Biochemist: Which surface does this nanobody cover on its target, a winged helix-turn-helix transcriptional regulator from Staphylococcus?

The target sequence is QLCNRTLKSKWVLDIIFQLKISSLSFMQLLENIDGINKRILSLTLKKLKNEDIIKLANTEDKKYYLSNYGDTIFLIICELGYWNKENF

The starting nanobody is QVQLVESGGGSVQAGGSLRLSCAASGVTFDIYGTGWFRQAPGKQREFVAAIAWRSGNTYYADSVKGRFTITRDNAKNTMYLQMDSLKPEDTAVYYCNALRITRGGDITVYWGQGTQVTVSS

Predicted starting complex, target first:
Amino acid sequence: QLCNRTLKSKWVLDIIFQLKISSLSFMQLLENIDGINKRILSLTLKKLKNEDIIKLANTEDKKYYLSNYGDTIFLIICELGYWNKENF
Amino acid sequence: QVQLVESGGGSVQAGGSLRLSCAASGVTFDIYGTGWFRQAPGKQREFVAAIAWRSGNTYYADSVKGRFTITRDNAKNTMYLQMDSLKPEDTAVYYCNALRITRGGDITVYWGQGTQVTVSS
Repeated sequence: QLCNRTLKSKWVLDIIFQLKISSLSFMQLLENIDGINKRILSLTLKKLKNEDIIKLANTEDKKYYLSNYGDTIFLIICELGYWNKENF
Repeated sequence: QVQLVESGGGSVQAGGSLRLSCAASGVTFDIYGTGWFRQAPGKQREFVAAIAWRSGNTYYADSVKGRFTITRDNAKNTMYLQMDSLKPEDTAVYYCNALRITRGGDITVYWGQGTQVTVSS
């Protein structure tokens, strides 16, 4: 139905929001995002990494963080007011 | 769907300038951002610049700040990357992309085919 670059909005937005606050490990993201499971989180993080929206630190902690592009996407979403509508 | 066509690449001497264009066609009413990336041989693709379509706010990688300028022409659905003070290190294939956000909040990223920029010393 959608191209393979389409990302599911709820989980993508939740992840971007969490990573805008701080870098987080897989388990921290799993704990912080209500209702997500390991499989969905893993698939969503892989997609976001492939699109260069997030990066995985090459350190022992294995924390994800927003790339420069990811920060830009966050700001664009904020300018549209989309976060406010989704967070009702 | 959106199609993106880059143009304006070529060869210049160090210190020279080039202007890249990225024309968007198709269904564009829900495109909210566009950007430029580049990839040099043997390196990972890296972010260069982005512009938010509604606000016009611009964002740059540190390596290009002060030398590159991203702009847009809403009437033509086209964005531009003016590249000044070019260095051999800027040699890469430059790709534009577009960020679609649907009413349901789905995010889609579209990529262009790339245009070669070669800067000789």

Structural biologist: The modelled site is mostly helical, taking in target residues from Ser9 to Ile16, around Glu51, and from Tyr69 to Leu80, plus a short strand at Thr6 to Lys8. All structures and binding outcomes here are computed predictions, not measurements. Numbering runs sequentially along each chain and follows no antibody scheme.

Biochemist: The first round makes L99Y and Y110F in the binder's CDR3. What happens?

Structural biologist: The starting design has no reliable placement on the target, so neither old residue has contacts to describe. The variant is predicted to bind worse. It is also unplaced, leaving the loss unexplained.

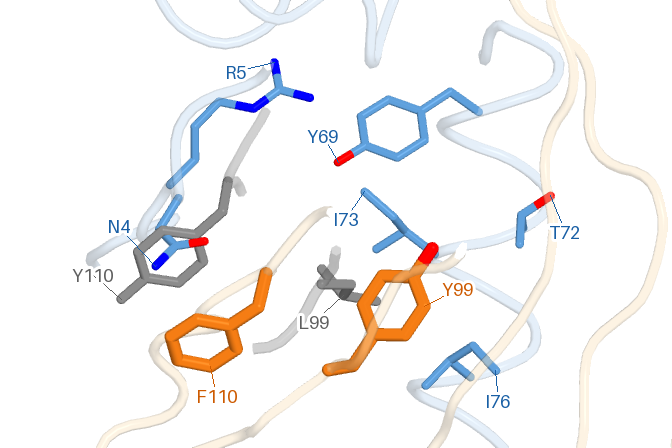
L99Y and Y110F near target Tyr69, Ile73 and Ile76, with old side chains gray, new ones orange and target residues blue. Only one of the repeated predictions is pictured each time, with dashes for its possible hydrogen bonds; the text goes by what most predictions agree on, which may be fewer bonds.

Biochemist: What about G104L and D106L in the same loop?

Structural biologist: The old contacts are again unknown, and this pair is predicted to bind worse. No convincing pose emerges to suggest why, and the start remains the working design.

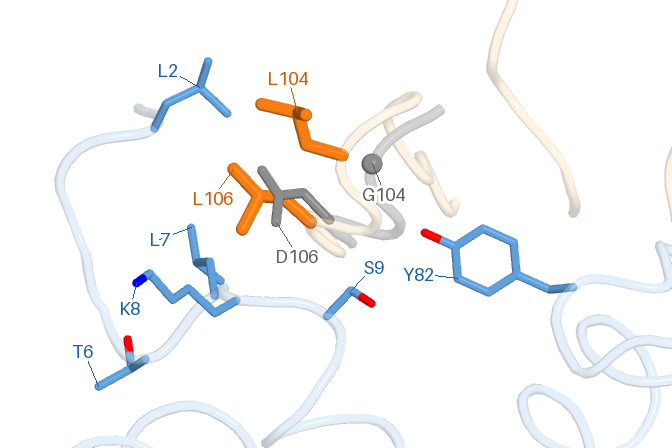
G104L and D106L beside target Thr6, Leu7, Lys8 and Ser9.

Biochemist: And Y32K, in CDR1?

Structural biologist: Binder Tyr32 has no assignable partner. With lysine the nanobody is predicted to bind better, and this becomes the working design. It now takes a defined pose, with Lys32 against target Leu80. Lysine's flexible hydrocarbon stem may fit there more easily than a rigid ring.

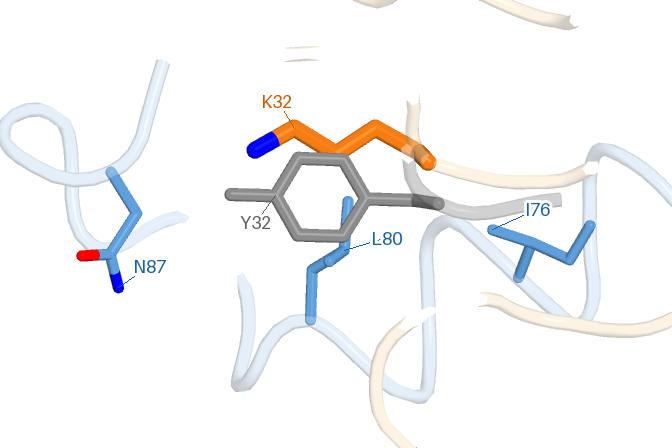
Y32K with target Ile76, Leu80 and Asn87.

Biochemist: How does N97E fare, at the base of CDR3?

Structural biologist: Binder Asn97 hydrogen-bonds to target Tyr69. The glutamate version is predicted to bind far worse and loses its defined pose. A longer, charged side chain that cannot donate a hydrogen bond probably suits this spot poorly, so Asn97 stays.

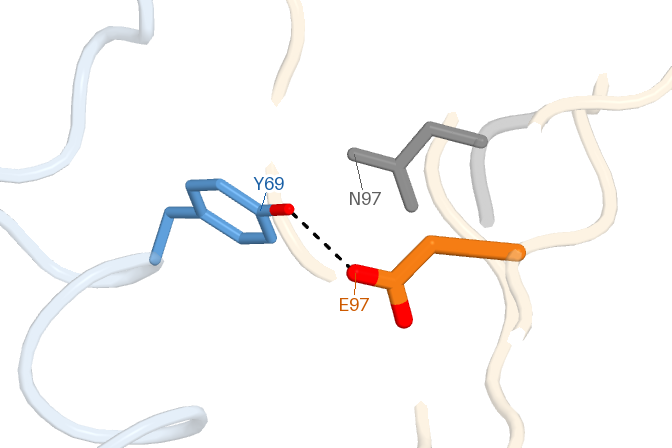
N97E next to target Tyr69.

Biochemist: Next come I107W and V109M, both in CDR3. What do they do?

Structural biologist: Binder Ile107 rests on target Val12 and its backbone hydrogen-bonds to target Lys47, while binder Val109 leans on target Glu51. The pair is predicted to bind far better, and both changes are carried forward.

Trp107 nestles among target Ser9, Val12, Ile16, Ile53, Ile73 and Ile77, hydrogen-bonds to Glu51, and pairs backbone to backbone with Leu7. Met109 reaches target Tyr69 as well as Glu51. Elsewhere, binder Gly105 gains hydrogen bonds to target Ser9, and framework Arg45 bonds to the backbone of target Asn50. In exchange, binder Leu99 leaves target Ile73 and Ile76, and binder Trp111 loses its bond to target Glu51.

The indole plausibly fills a hydrophobic pocket while offering its NH to the acidic rim, though this round cannot divide the credit between the changes.

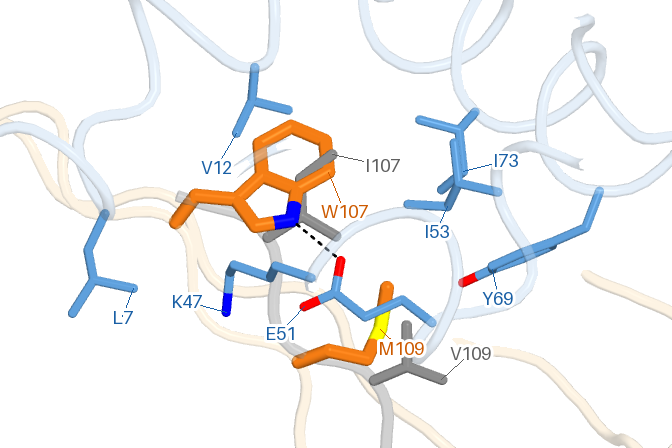
I107W and V109M among target Leu7, Val12, Glu51, Ile53, Tyr69 and Ile73.

Biochemist: What comes of G33S in CDR1?

Structural biologist: Binder Gly33 has no consistent contact with the target. The serine variant is predicted to bind better and becomes the working design. Ser33 meets target Ile76, so its small side chain probably closes a gap.

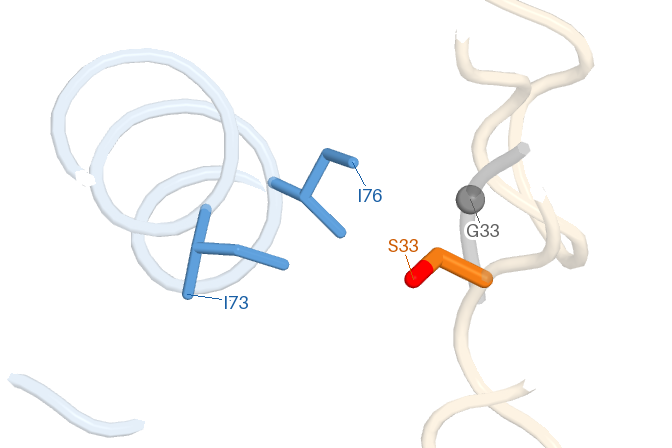
G33S facing target Ile73 and Ile76.

Biochemist: And Y110N in CDR3?

Structural biologist: Binder Tyr110 makes no lasting contact, and the variant is predicted to bind about as well as the working design. Asparagine finds no partner either, which may explain the indifference. Tyr110 is retained.

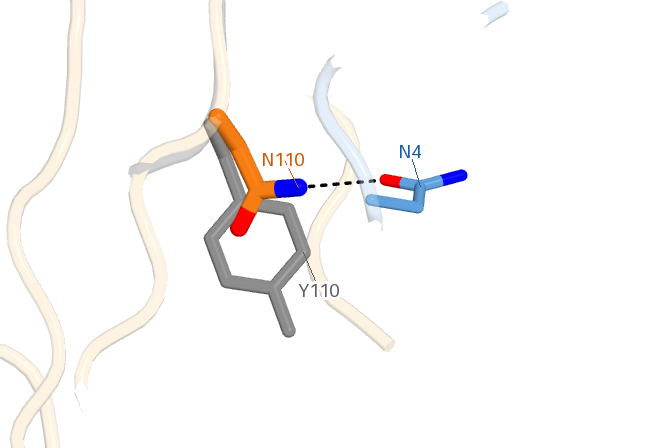
Y110N with target Asn4.

Biochemist: What does W107M do?

Structural biologist: Binder Trp107 occupies the hydrophobic pocket, lies against target Lys47 and bonds to target Glu51. With methionine, the design is predicted to bind far worse. The backbone bond to target Leu7 survives, but the side chain touches only target Ile73. Binder Phe37 also parts from target Asp52, and binder Ala52 from target Ile76. A slender chain apparently cannot replace the broad indole, so Trp107 stays.

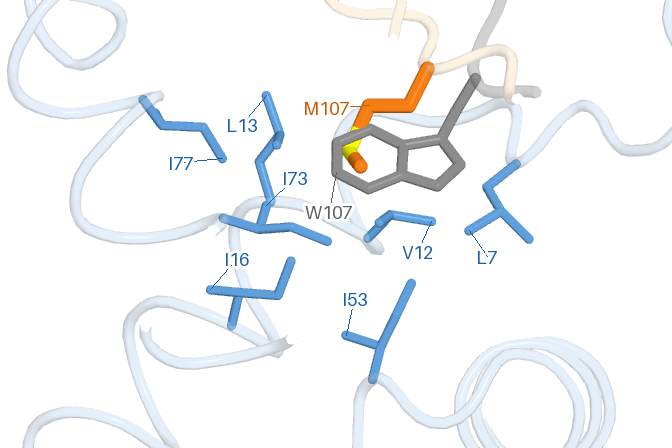
W107M amid target Val12, Ile16, Ile53, Ile73 and Ile77.

Biochemist: How about S33T?

Structural biologist: Binder Ser33 sits against target Ile76. The threonine variant is predicted to bind worse and is set aside. It keeps that contact, but binder Trp107 loses touch with target Ile16, suggesting that the added methyl group nudges the nanobody out of its best seating.

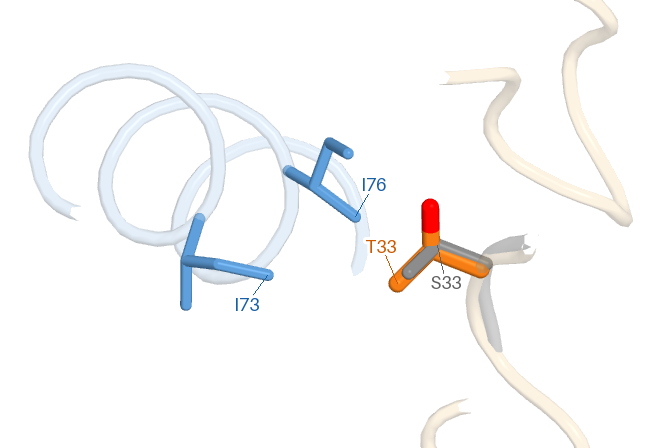
S33T beside target Ile73 and Ile76.

Biochemist: This round pairs Y59R in CDR2 with Y110E. What is the result?

Structural biologist: Binder Tyr59 lies across target Thr72, Leu75 and Ile76 and hydrogen-bonds to Glu79, whereas binder Tyr110 has no regular partner. The double variant is predicted to bind far worse, has no dependable pose, and is dropped. Removing a ring from the helix face is the likelier cause, but the new glutamate could contribute.

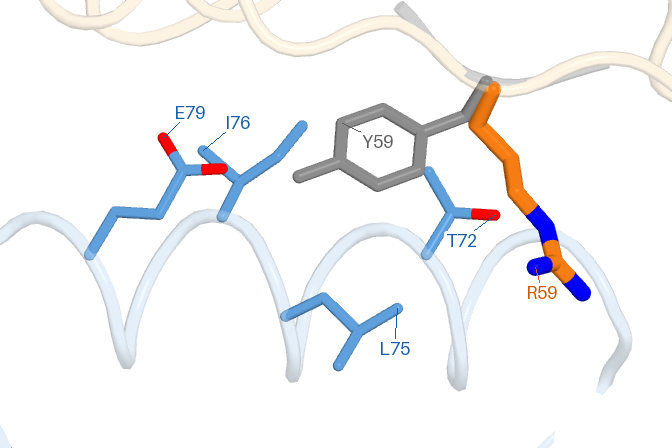
Y59R laid onto the earlier design's pose, with target Thr72, Leu75, Ile76 and Glu79.

Biochemist: And S33G together with M109I?

Structural biologist: Binder Ser33 contacts target Ile76, and binder Met109 spans target Glu51 and Tyr69. This combination is predicted to bind far worse. Gly33 only grazes target Ile76, Ile109 keeps target Glu51 but misses Tyr69, and binder Tyr59 comes away from target Ile76. Both shorter side chains probably loosen the packing, in unknown proportions, and neither is kept.

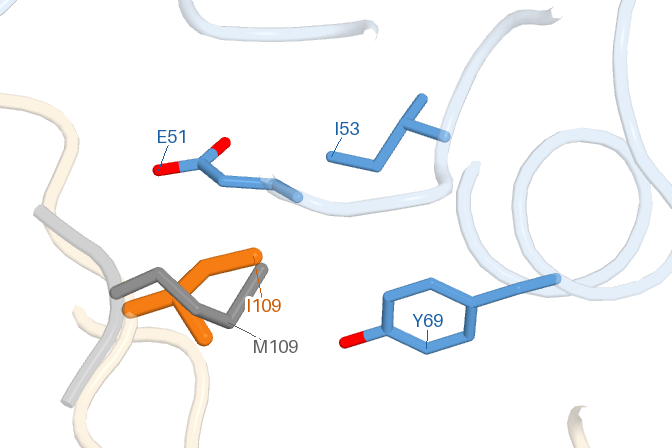
M109I with target Glu51, Ile53 and Tyr69.

Biochemist: What happens with G104E and T108H in CDR3?

Structural biologist: Binder Gly104 just brushes target Lys8, as binder Thr108 does target Thr6. The variant is predicted to bind about the same, so the working design stands. The new contacts are equally faint, and although glutamate could in principle pair with lysine, no salt bridge appears.

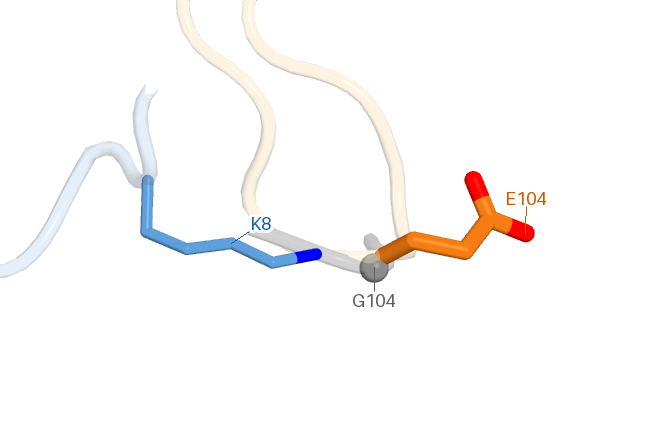
G104E near target Lys8.

Biochemist: How does S33I turn out?

Structural biologist: Binder Ser33 touches only target Ile76. With isoleucine the nanobody is predicted to bind far worse, even though the new side chain reaches target Ile73 too. Serine, which stays, outperforms glycine, threonine and isoleucine, so the space seems to suit a small side chain and to be crowded by branched ones. An added contact need not mean a better fit.

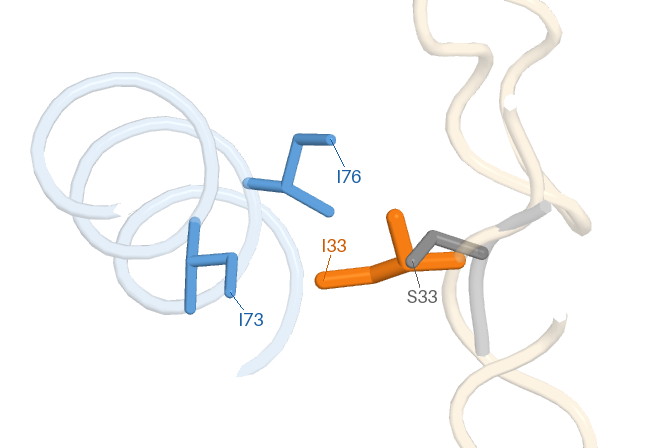
S33I against target Ile73 and Ile76.

Biochemist: What about A50L and N57Y in CDR2?

Structural biologist: Binder Ala50 scarcely reaches target Thr72, while binder Asn57 lies against target Glu79 and hydrogen-bonds to it. The pair is predicted to bind far worse and is not adopted. The nanobody cannot be placed with confidence, so crowding at either position and loss of the hydrogen bond all remain possible causes.

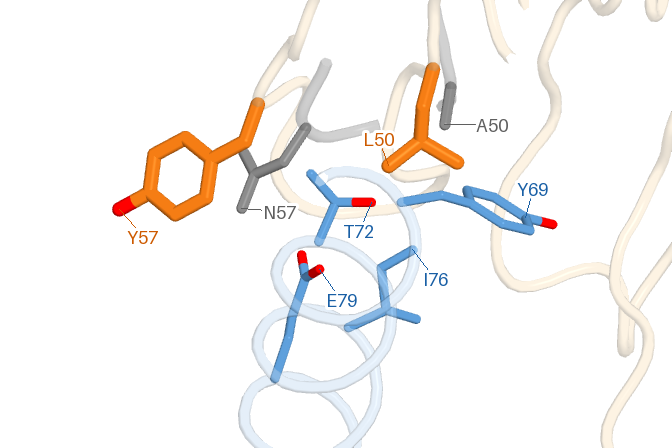
A50L and N57Y along target Tyr69, Thr72, Ile76 and Glu79.

Biochemist: And G105I in CDR3?

Structural biologist: Binder Gly105 uses its backbone to hydrogen-bond with target Ser9, including that residue's main chain. The isoleucine variant is predicted to bind worse. Those bonds vanish, and Ile105 merely skims target Leu7, Lys8 and Ser9. Glycine probably allows a close approach or a backbone turn that isoleucine resists, and it is kept.

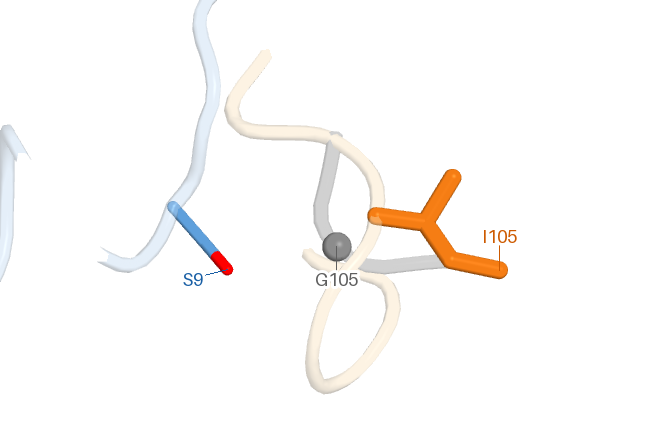
G105I next to target Ser9.

Biochemist: What does N57R combined with W107F give?

Structural biologist: Binder Asn57 bonds to target Glu79, and binder Trp107 fills the pocket beside target Glu51. This variant is predicted to bind far worse, with no trustworthy pose, and is discarded. Arginine might seem a natural partner for glutamate, but its effect cannot be separated here from that of the smaller ring.

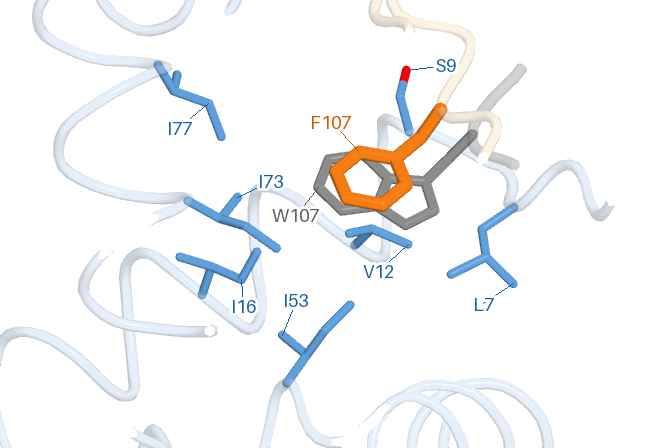
W107F with target Leu7, Val12, Ile16, Ile53, Ile73 and Ile77.

Biochemist: How does W107R fare?

Structural biologist: Binder Trp107 touches mainly aliphatic side chains, along with its hydrogen-bond partner, target Glu51. The arginine version is predicted to bind far worse and no longer settles on the target, so the working design holds. Burying a charge among valine and isoleucines probably costs more than pairing with the glutamate could repay.

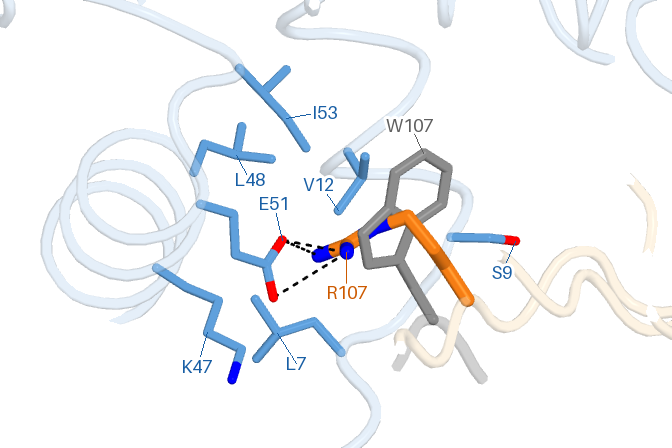
W107R near target Val12, Lys47, Leu48, Glu51 and Ile53.

Biochemist: And A52L in CDR2?

Structural biologist: Binder Ala52 rests on target Ile76. With leucine, the design is predicted to bind far worse and its placement becomes uncertain. The methyl group already meets the helix, so a larger side chain presumably has nowhere to go. Alanine stays.

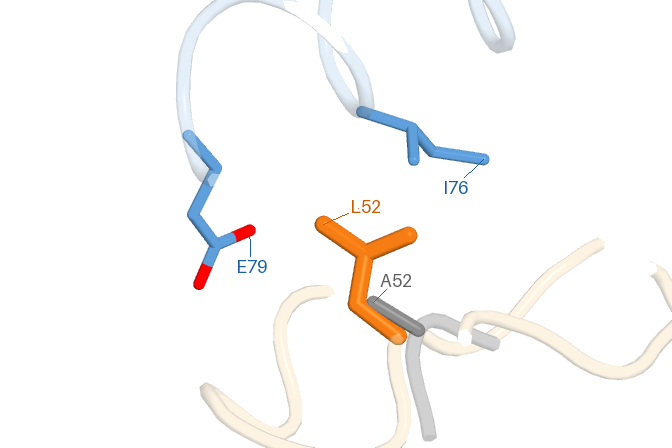
A52L beside target Ile76 and Glu79.

Biochemist: What does W107F do on its own?

Structural biologist: Binder Trp107 spans the pocket from target Val12 and Ile16 to Ile53 and Ile77, and bonds to Glu51. The phenylalanine variant is predicted to bind far worse and is not kept. Phe107 retains the backbone bond to target Leu7 and contacts Leu7, Ser9, Leu13, Ile73 and Ile77, but gives up Val12, Ile16, Lys47, Ile53 and the Glu51 bond.

The whole pose moves. Binder Thr108 gains a hydrogen bond to target Thr6, while binder Phe37, Arg45 and Ala52 lose target Asp52, Asn50 and Ile76, respectively. Given the methionine and arginine results, the pocket seems to need the indole's combination of breadth, hydrophobicity and a neutral hydrogen-bond donor.

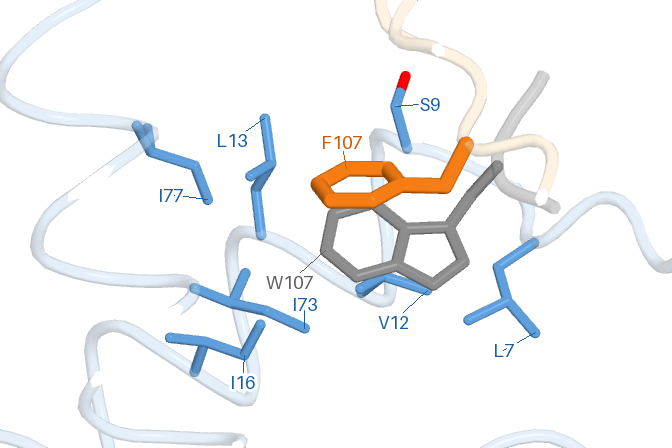
W107F among target Leu7, Ser9, Leu13, Ile73 and Ile77.

Biochemist: Which design comes out best overall?

Structural biologist: The one carrying Y32K, G33S, I107W and V109M. It is predicted to bind far better than the start, with a confidently modelled interface.

Its sequence is QVQLVESGGGSVQAGGSLRLSCAASGVTFDIKSTGWFRQAPGKQREFVAAIAWRSGNTYYADSVKGRFTITRDNAKNTMYLQMDSLKPEDTAVYYCNALRITRGGDWTMYWGQGTQVTVSS

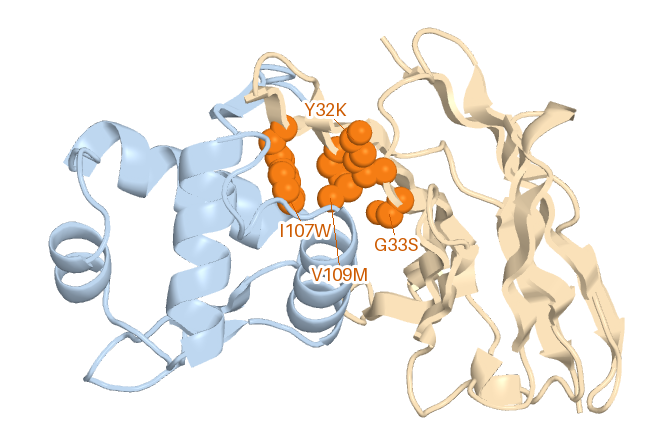
The whole final complex, with the target pale blue, the binder pale orange and side chains that differ from the start as orange spheres.

Biochemist: So what does this target want from a binder?

Structural biologist: The predictions favor tryptophan at binder position 107, filling the hydrophobic pocket and bonding to target Glu51. Around it they favor binder Gly105 for backbone bonds to target Ser9, and neutral Asn97 facing target Tyr69. Binder Met109 reaches that tyrosine too, though its contribution is never isolated.

Along the target helix bearing Ile76, they favor small binder residues, Ser33 and Ala52, with Lys32 against target Leu80. Binder Asn57 and Tyr59 hydrogen-bond to target Glu79 and look worth keeping, although that evidence comes from paired changes. Framework Phe37, Arg45 and Phe47 add to the modelled interface, while binder positions 104, 108 and 110 tolerate some substitutions without predicted gain.

The things to avoid, by these predictions, are a smaller or charged residue at binder position 107, glutamate at 97, and added bulk at 33, 52 or 105.